Scientist: How does a nanobody grip a patch of strands and loops where aromatic rings sit among polar groups? That is the problem posed by this site on Spore-associated protein A, from Streptosporangiales.

The target sequence is MSLRTKIQAGLTCAVITAATVMTAANPAAATGGTCGSGYNFLKSYPLKSVFSSSIPGELSIYYNSSTGKNCAITRAKAAWDGKAQNIYVSLSDGGSPAALDPPAGSSKNYRYYAGPVYKYLKGKCVYAIGYLEYGGISYSAHAYEVHCG

The starting nanobody is QVQLQESGGGLVMTGGSLRLSCAVSGRTFLLTMVAWFRQAPGKEREFVSGMNWIFGSTYSADSVKDRFTISRDKTKNTVYLQMNSLKPEDTAVYYCAAAKYFSLGTARKPEEYDYWGQGTQVTVSS

Folding the sequences together gives this model.
Amino acid sequence: MSLRTKIQAGLTCAVITAATVMTAANPAAATGGTCGSGYNFLKSYPLKSVFSSSIPGELSIYYNSSTGKNCAITRAKAAWDGKAQNIYVSLSDGGSPAALDPPAGSSKNYRYYAGPVYKYLKGKCVYAIGYLEYGGISYSAHAYEVHCG
Amino acid sequence: QVQLQESGGGLVMTGGSLRLSCAVSGRTFLLTMVAWFRQAPGKEREFVSGMNWIFGSTYSADSVKDRFTISRDKTKNTVYLQMNSLKPEDTAVYYCAAAKYFSLGTARKPEEYDYWGQGTQVTVSS
Repeated sequence: MSLRTKIQAGLTCAVITAATVMTAANPAAATGGTCGSGYNFLKSYPLKSVFSSSIPGELSIYYNSSTGKNCAITRAKAAWDGKAQNIYVSLSDGGSPAALDPPAGSSKNYRYYAGPVYKYLKGKCVYAIGYLEYGGISYSAHAYEVHCG
Repeated sequence: QVQLQESGGGLVMTGGSLRLSCAVSGRTFLLTMVAWFRQAPGKEREFVSGMNWIFGSTYSADSVKDRFTISRDKTKNTVYLQMNSLKPEDTAVYYCAAAKYFSLGTARKPEEYDYWGQGTQVTVSS
């Protein structure tokens, strides 16, 4: 992880998952969380809204060719540290069940990132959602039918 | 490519209860908000109750918050409006609506919703 230059406030929300706790508490621009060894970066998708020109975060998608799994993480950018709310990621093959963070029915309010989540998708297309809220506005990215193979 | 279909409307006596259903289908992963609106004859469409599609947080108009409850069944992709203690003033066509983007400041406005059902009539008689 080249996630230096950190002011990691990842524990200030008290709702960060165990995986988030393991990454230390200081995000730089869109650098919180990690998929772990063997995962290669594919693409990031900006979190956007029709109600604002701001891009407060991104959905990042990775692939591990040794396991055939994709990984997804939604990250707030550093300028939104502690200000973003309800960060969420999902990853699926277009059907159920999706890998989610936070899990369905959770009341956890992530302020820095959500994920990593994993799904075996070798030979399949990726469907992923990145989401966060800021200032009462939702921002999202929808990776639909991408990275097939 | 999201379809909404309401059901469960009908005639009910004052003080009675009714449960409306909204079947949500298609590319539902695009949604952030689902809400119920209603329109009485000669009036503008008004917000009744809504739910954040991702987190399940709910919002209701003050006139109904103590009597109506919005809920969701994820296994059927169905949103419900449980209406209790019905009054003649609740008589309206009830619409299910859904939006791709969410803003708390505008979530009560019909024009902020991208997809609409055809509506189901609720009539509350004395």

Colleague: Rings offer surfaces to cover, while polar groups need partners if buried. All structures and outcomes here are computed, so any shift in binding is a prediction rather than a measurement. Numbering runs sequentially along each chain, not by an antibody scheme, and changes are always in the binder.

Scientist: Take Leu104Asn in CDR3. Leucine rests against target Gly136, and their backbones share a hydrogen bond.

Colleague: It scores below the starting design, which remains the current lead. No reliable binding arrangement emerges. Asparagine has the same backbone groups, so the nonpolar side chain probably matters, perhaps by sheltering that bond from water.

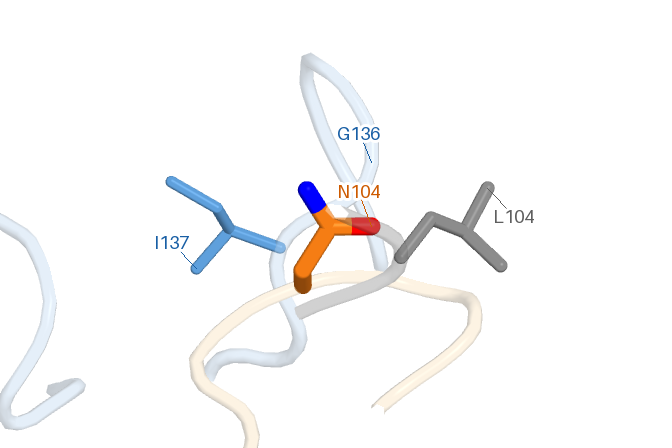
Leu104Asn is overlaid on the earlier pose near Gly136 and Ile137, with the old side chain gray, the new orange and target residues blue. Only one of the repeated predictions is pictured each time, with dashes for its possible hydrogen bonds; the discussion ignores those that don't recur across predictions.

Scientist: What about Phe29Leu+Phe102Pro? Phe29 in CDR1 touches target His142 and Tyr144, its backbone bonding to His142. Phe102 in CDR3 lies against target Ser138 and makes backbone hydrogen bonds with it.

Colleague: The pair scores below the current lead, with no dependable pose. Proline lacks a backbone NH and could disrupt the pairing with Ser138, but losing the ring at 29 may also contribute.

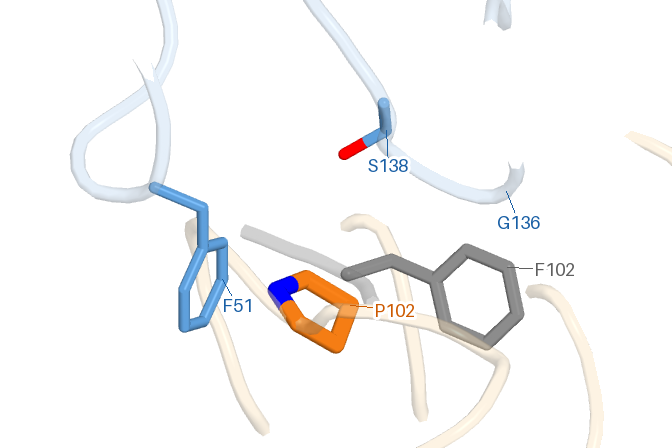
Phe102Pro is overlaid on the earlier pose beside target Phe51, Gly136 and Ser138.

Scientist: And Thr32Ser+Glu112Tyr? Thr32 in CDR1 meets target Tyr131, and Glu112 in CDR3 meets target Phe51.

Colleague: That scores about level, so the current lead stays. Ser32 only grazes target Ser140 and His142, while Tyr112 keeps the Phe51 contact and binder Thr106 joins it. Either both changes are mild or they offset each other.

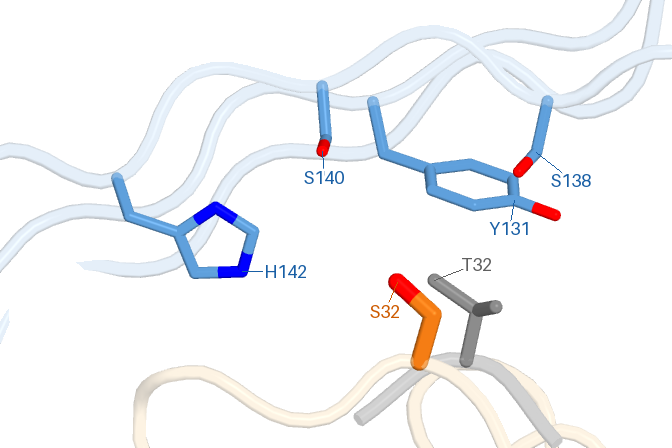
Thr32Ser is shown with target Tyr131, Ser138, Ser140 and His142.

Scientist: How does Phe29Met+Tyr101Ile fare? Phe29 covers target His142 and Tyr144, while Tyr101 in CDR3 lies along the target loop of Ser49, Val50 and Phe51.

Colleague: Below the current lead, and its placement is uncertain. Both replacements are hydrophobic, but neither offers a flat ring. Shape may matter at either position.

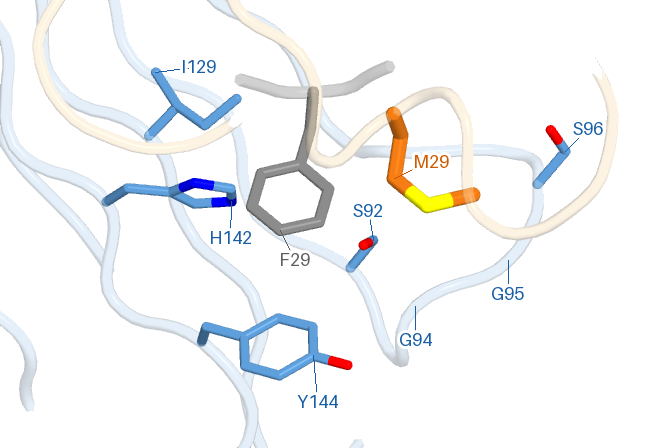
Phe29Met is shown with target residues including Ile129, His142 and Tyr144.

Scientist: Consider Thr32Asn+Tyr101Pro+Glu112Tyr, where the old residues touch target Tyr131, the Ser49 to Phe51 loop, and Phe51, respectively.

Colleague: This scores far below the current lead and yields no trustworthy pose. Tyr112 was tolerated alongside Ser32, so suspicion falls on the other changes. Proline removes a ring and constrains the backbone, while asparagine puts a polar amide beside Tyr131.

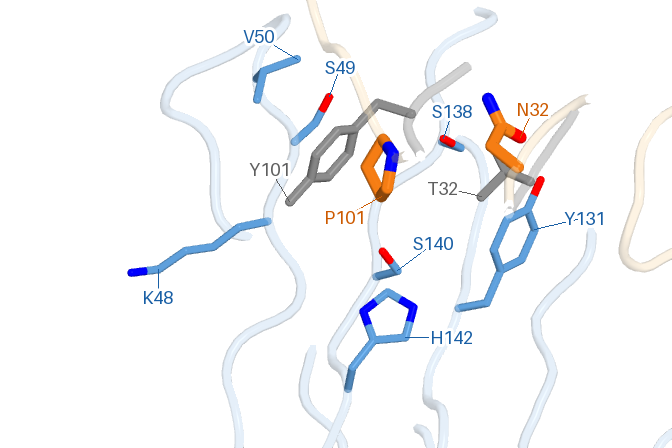
Tyr101Pro and Thr32Asn are overlaid on the earlier pose near target Ser49, Val50 and Tyr131.

Scientist: What of Phe102Tyr+Glu112His? Phe102 pairs with target Ser138, and Glu112 sits against target Phe51.

Colleague: It scores above the current lead and takes its place. Tyr102 preserves the Ser138 hydrogen bonds, His112 touches Phe51, and binder Thr106 reaches that ring too. Histidine may suit an aromatic neighbour better than a carboxylate does, or the added hydroxyl may help. The contacts don't settle it.

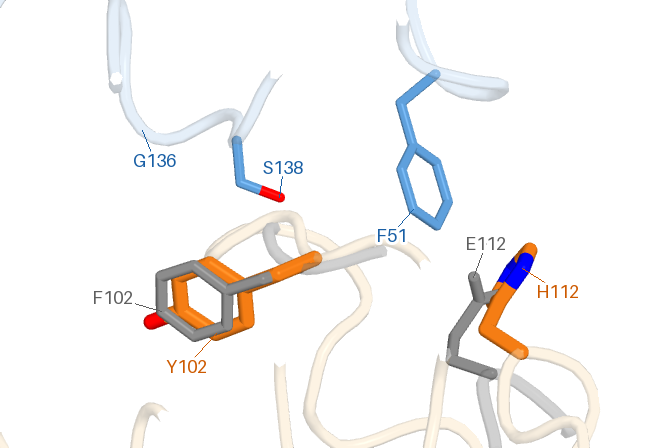
Phe102Tyr and Glu112His are shown with target Phe51, Gly136 and Ser138.

Scientist: From there, take Tyr101Gly+Thr106Tyr. Both CDR3 residues touch target Phe51, and Tyr101 also meets Ser49 and Val50.

Colleague: The variant scores below the current lead, and the binder shifts. Tyr106 touches Phe51 and Gly136, hydrogen bonding to the latter's backbone, but Gly101 merely brushes target Ser140 and His142. Binder Phe29 leaves Ile129, His142 and Tyr144 for Gly94, while binder Leu30 gains Tyr144. The new contacts apparently don't repay the losses.

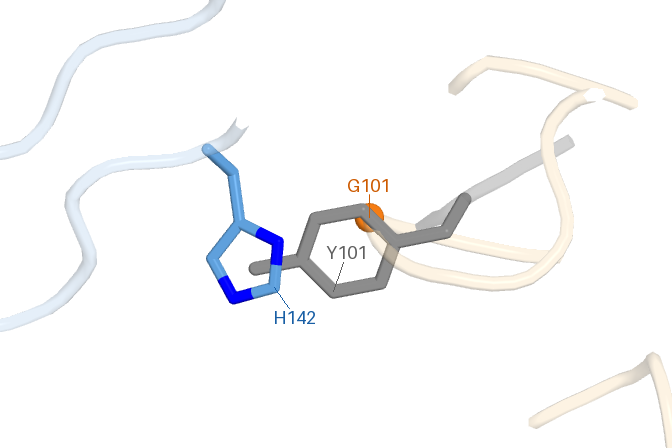
Tyr101Gly is shown near target His142, with the old binder overlaid on the new pose.

Scientist: How about Ile54Ala+Phe55Ile+Ser103Ala? In CDR2, Ile54 and Phe55 both touch target Tyr88 and Tyr131, with Phe55 also reaching Asn86 and Pro102. Ser103 in CDR3 meets target Phe51.

Colleague: Together they score far below the current lead, without a settled pose. Shrinking both CDR2 side chains plausibly uncovers the tyrosines, though the lost serine hydroxyl could matter too.

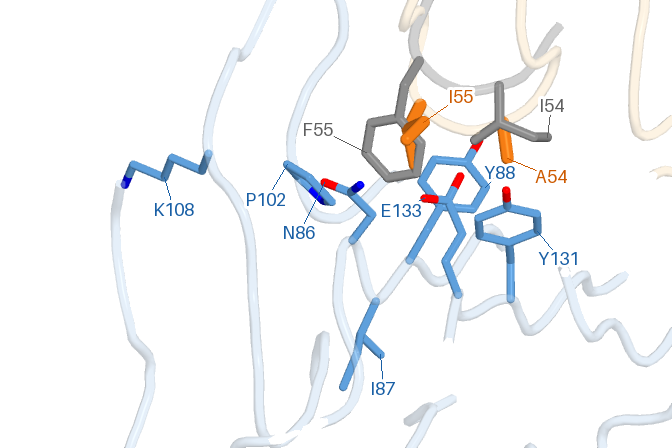
Phe55Ile and Ile54Ala are shown with target residues including Asn86, Tyr88 and Tyr131.

Scientist: And Thr32Leu+Tyr101Phe? Thr32 adjoins target Tyr131, and Tyr101 lines the Ser49 to Phe51 loop.

Colleague: Far below the current lead is where it scores, with no credible placement. Leucine may crowd a space that accepts threonine or serine, or Tyr101 may need its hydroxyl. This pair can't distinguish those explanations.

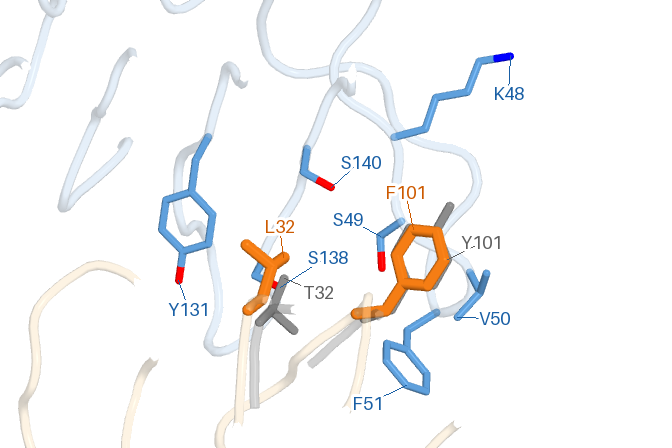
Tyr101Phe and Thr32Leu are shown with target residues including Val50, Phe51 and Tyr131.

Scientist: Next is Leu30Phe+Phe55Val+Lys100Pro. Leu30 in CDR1 touches target His142, Phe55 spans target Asn86, Tyr88, Pro102 and Tyr131, and Lys100 in CDR3 skims target Ser140.

Colleague: This combination scores above the current lead and replaces it. Phe30 covers His142 and Tyr144, Val55 retains only Tyr131, and Pro100 has no lasting contact. Binder Phe29 gains Ala143 and Tyr102 gains Glu133, while Tyr101 loses Ser49 and Thr106 loses Phe51. Broader aromatic contact or a stiffer CDR3 could explain it, but neither is isolated.

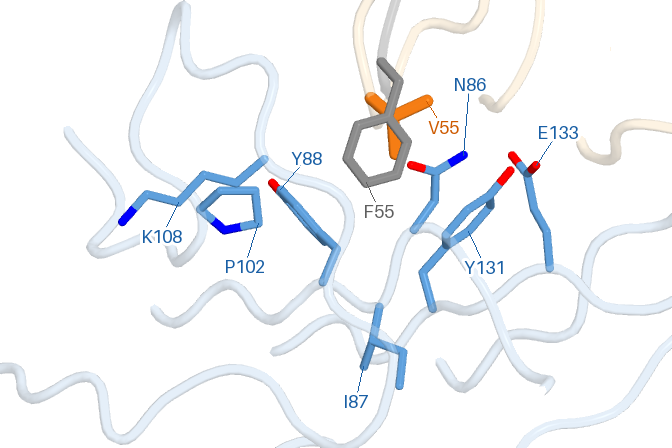
Phe55Val is shown with target residues including Asn86, Tyr88 and Tyr131.

Scientist: What about Phe29Ile+Tyr102Thr+Ser103Thr? Phe29 now nestles among target Tyr127, Ala128, Ile129, His142, Ala143 and Tyr144. Tyr102 touches target Glu133 and Ile137 and bonds to Ser138, while Ser103 meets Phe51.

Colleague: It scores far below the current lead, and no pose is convincing. Each replacement branches close to the backbone, and two remove rings, so crowding and lost surface are both plausible.

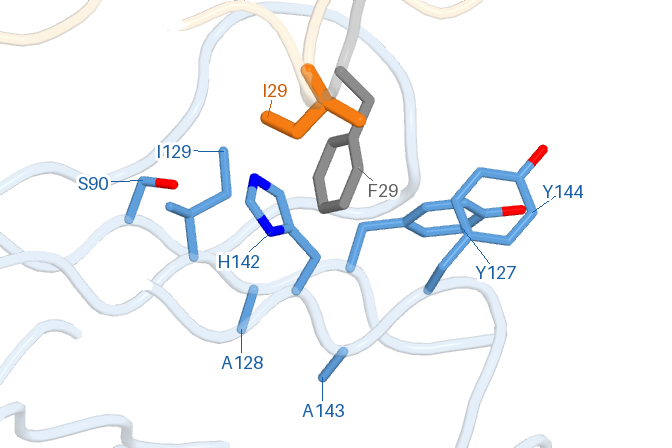
Phe29Ile is overlaid on the earlier pose among target residues including Tyr127, Ile129, His142 and Tyr144.

Scientist: Then Ala107Leu, in CDR3, where alanine has no persistent contact with the target?

Colleague: That scores above the current lead and is carried forward. Leucine has no persistent contact either, yet binder Val55 gains target Asn86, and Tyr102 settles against Gly136 and Ser138. The effect looks indirect, perhaps through support of the loop's shape.

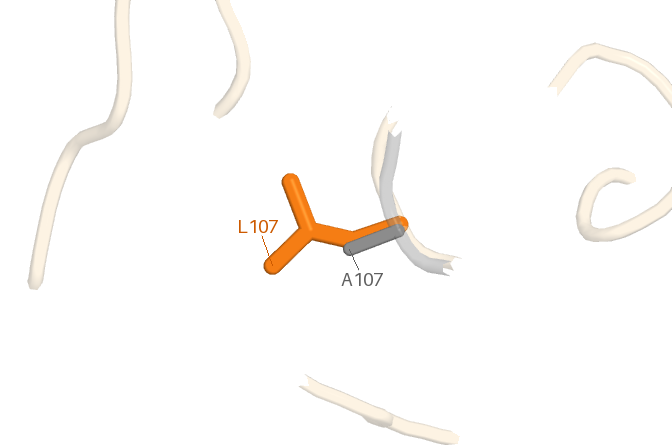
Ala107Leu is shown with no target residue close enough to draw.

Scientist: What does Tyr101Ile do alone? The tyrosine currently touches target Val50 and Phe51.

Colleague: It scores far below the current lead, leaving the placement unresolved. Here the cost belongs to one change. Hydrophobicity alone seems insufficient, and tyrosine's flat ring, its hydroxyl or both may be needed.

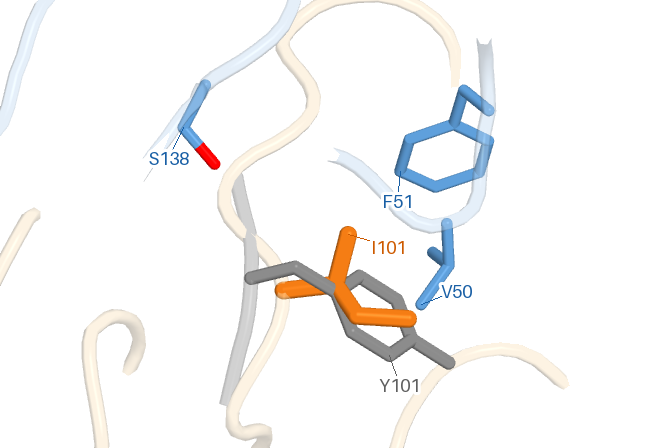
Tyr101Ile is overlaid on the earlier pose beside target Val50, Phe51 and Ser138.

Scientist: And Ile54Leu+Tyr102His? Ile54 touches target Tyr88 and Tyr131. Tyr102 contacts target Glu133, Gly136, Ile137 and Ser138, with backbone bonds to the serine.

Colleague: The pair scores below the current lead. Leu54 keeps both tyrosines and adds Ile129. His102 keeps Ser138 and gains Tyr131, but loses Glu133, Gly136 and Ile137. Binder Val55, Ser103 and Thr106 pick up Tyr88, Ile137 and Phe51, respectively. The smaller ring may fill its site less well, though leucine could share the cost.

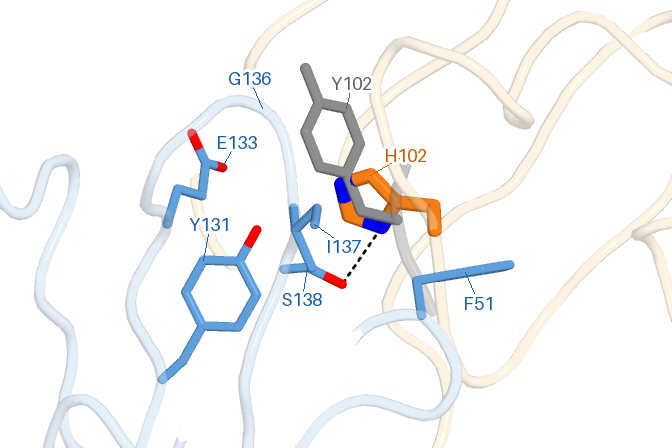
Tyr102His is shown with target residues including Tyr131, Glu133, Ile137 and Ser138.

Scientist: How does Phe30Leu+Tyr102Arg compare? Phe30 covers target His142 and Tyr144, and Tyr102 sits by target Glu133 and Gly136 through Ser138.

Colleague: It scores far below the current lead, with no reliable pose. Arginine might in principle pair with Glu133, but nothing here supports that. Losing either ring could be responsible.

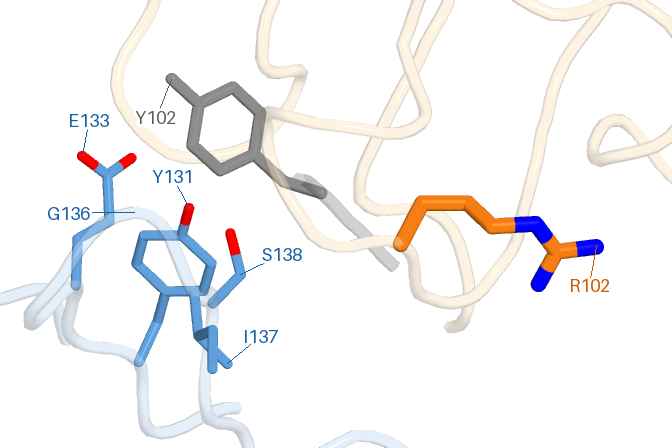
Tyr102Arg is shown with target residues including Glu133, Ile137 and Ser138.

Scientist: Take Phe30Leu+His112Tyr. Phe30 lies against target His142 and Tyr144, while His112 now only grazes target Phe51.

Colleague: This scores far below the current lead. Leu30 keeps His142 but loses Tyr144, which binder Arg27 picks up. Tyr112 rests on Phe51, and binder Tyr102 loses Ile137. Since Tyr112 appeared in a level step earlier, the missing ring at 30 is the likelier cause, although the surrounding sequence now differs.

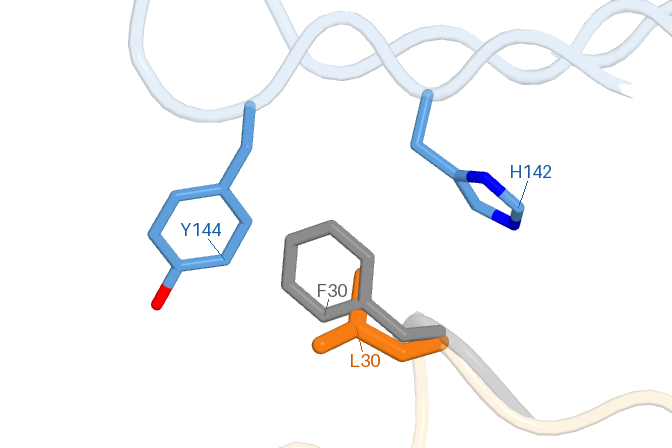
Phe30Leu is shown with target His142 and Tyr144.

Scientist: What about Tyr101Gly+Tyr102Leu+Ser103Phe? Tyr101 touches target Val50 and Phe51, Tyr102 meets Glu133 and Gly136 through Ser138, and Ser103 adjoins Phe51.

Colleague: They score far below the current lead and give no dependable arrangement. A new ring at 103 apparently can't replace both tyrosines, and may itself crowd the loop.

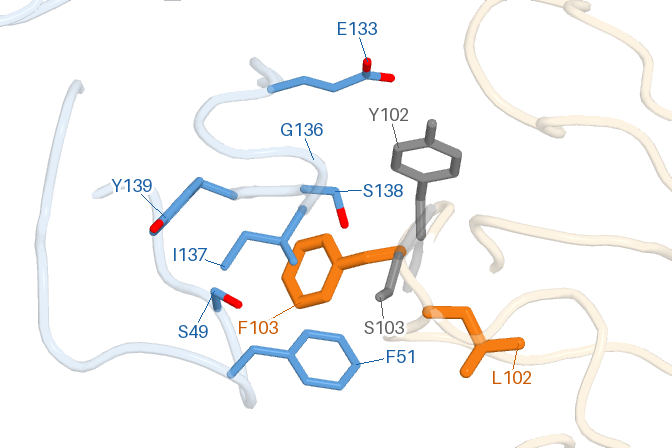
Tyr102Leu and Ser103Phe are overlaid on the earlier pose near target residues including Phe51, Glu133 and Ser138.

Scientist: Which design comes out best overall?

Colleague: The one carrying Leu30Phe+Phe55Val+Lys100Pro+Phe102Tyr+Ala107Leu+Glu112His. It scores far above the start, and its interface is predicted with confidence.

Its sequence is QVQLQESGGGLVMTGGSLRLSCAVSGRTFFLTMVAWFRQAPGKEREFVSGMNWIVGSTYSADSVKDRFTISRDKTKNTVYLQMNSLKPEDTAVYYCAAAPYYSLGTLRKPEHYDYWGQGTQVTVSS

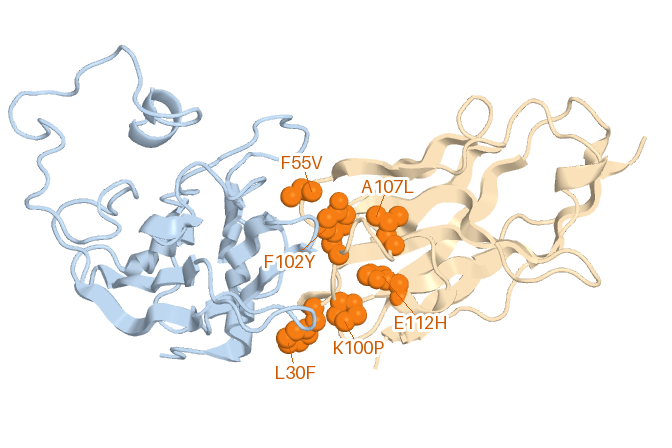
The final complex shows the target in pale blue and the binder in pale orange, with side chains that differ from the start as orange spheres.

Scientist: So what does this target want from a binder?

Colleague: The predictions favor aromatic rings in CDR1 and CDR3. Phe29 and Phe30 cover the target's His142 and Tyr144, with Phe29 extending to Tyr127 through Ile129. Tyr101 lies against target Val50 and Phe51, with little Ser103 beside it. Tyr102 and nonpolar Leu104 hold backbone hydrogen bonds to target Ser138 and Gly136.

Around target Tyr131, they favor compact residues: Thr32, hydrogen-bonding Asn52, and hydrophobic Ile54 and Val55, which also reach Tyr88 and Asn86, respectively. Leu107 helps without direct contact, and Pro100 is at least tolerated.

They argue most directly against isoleucine at 101 and asparagine at 104. Evidence from combined changes also discourages removing the rings at 29, 30 or 102, enlarging 32, or shrinking 54 and 55 together.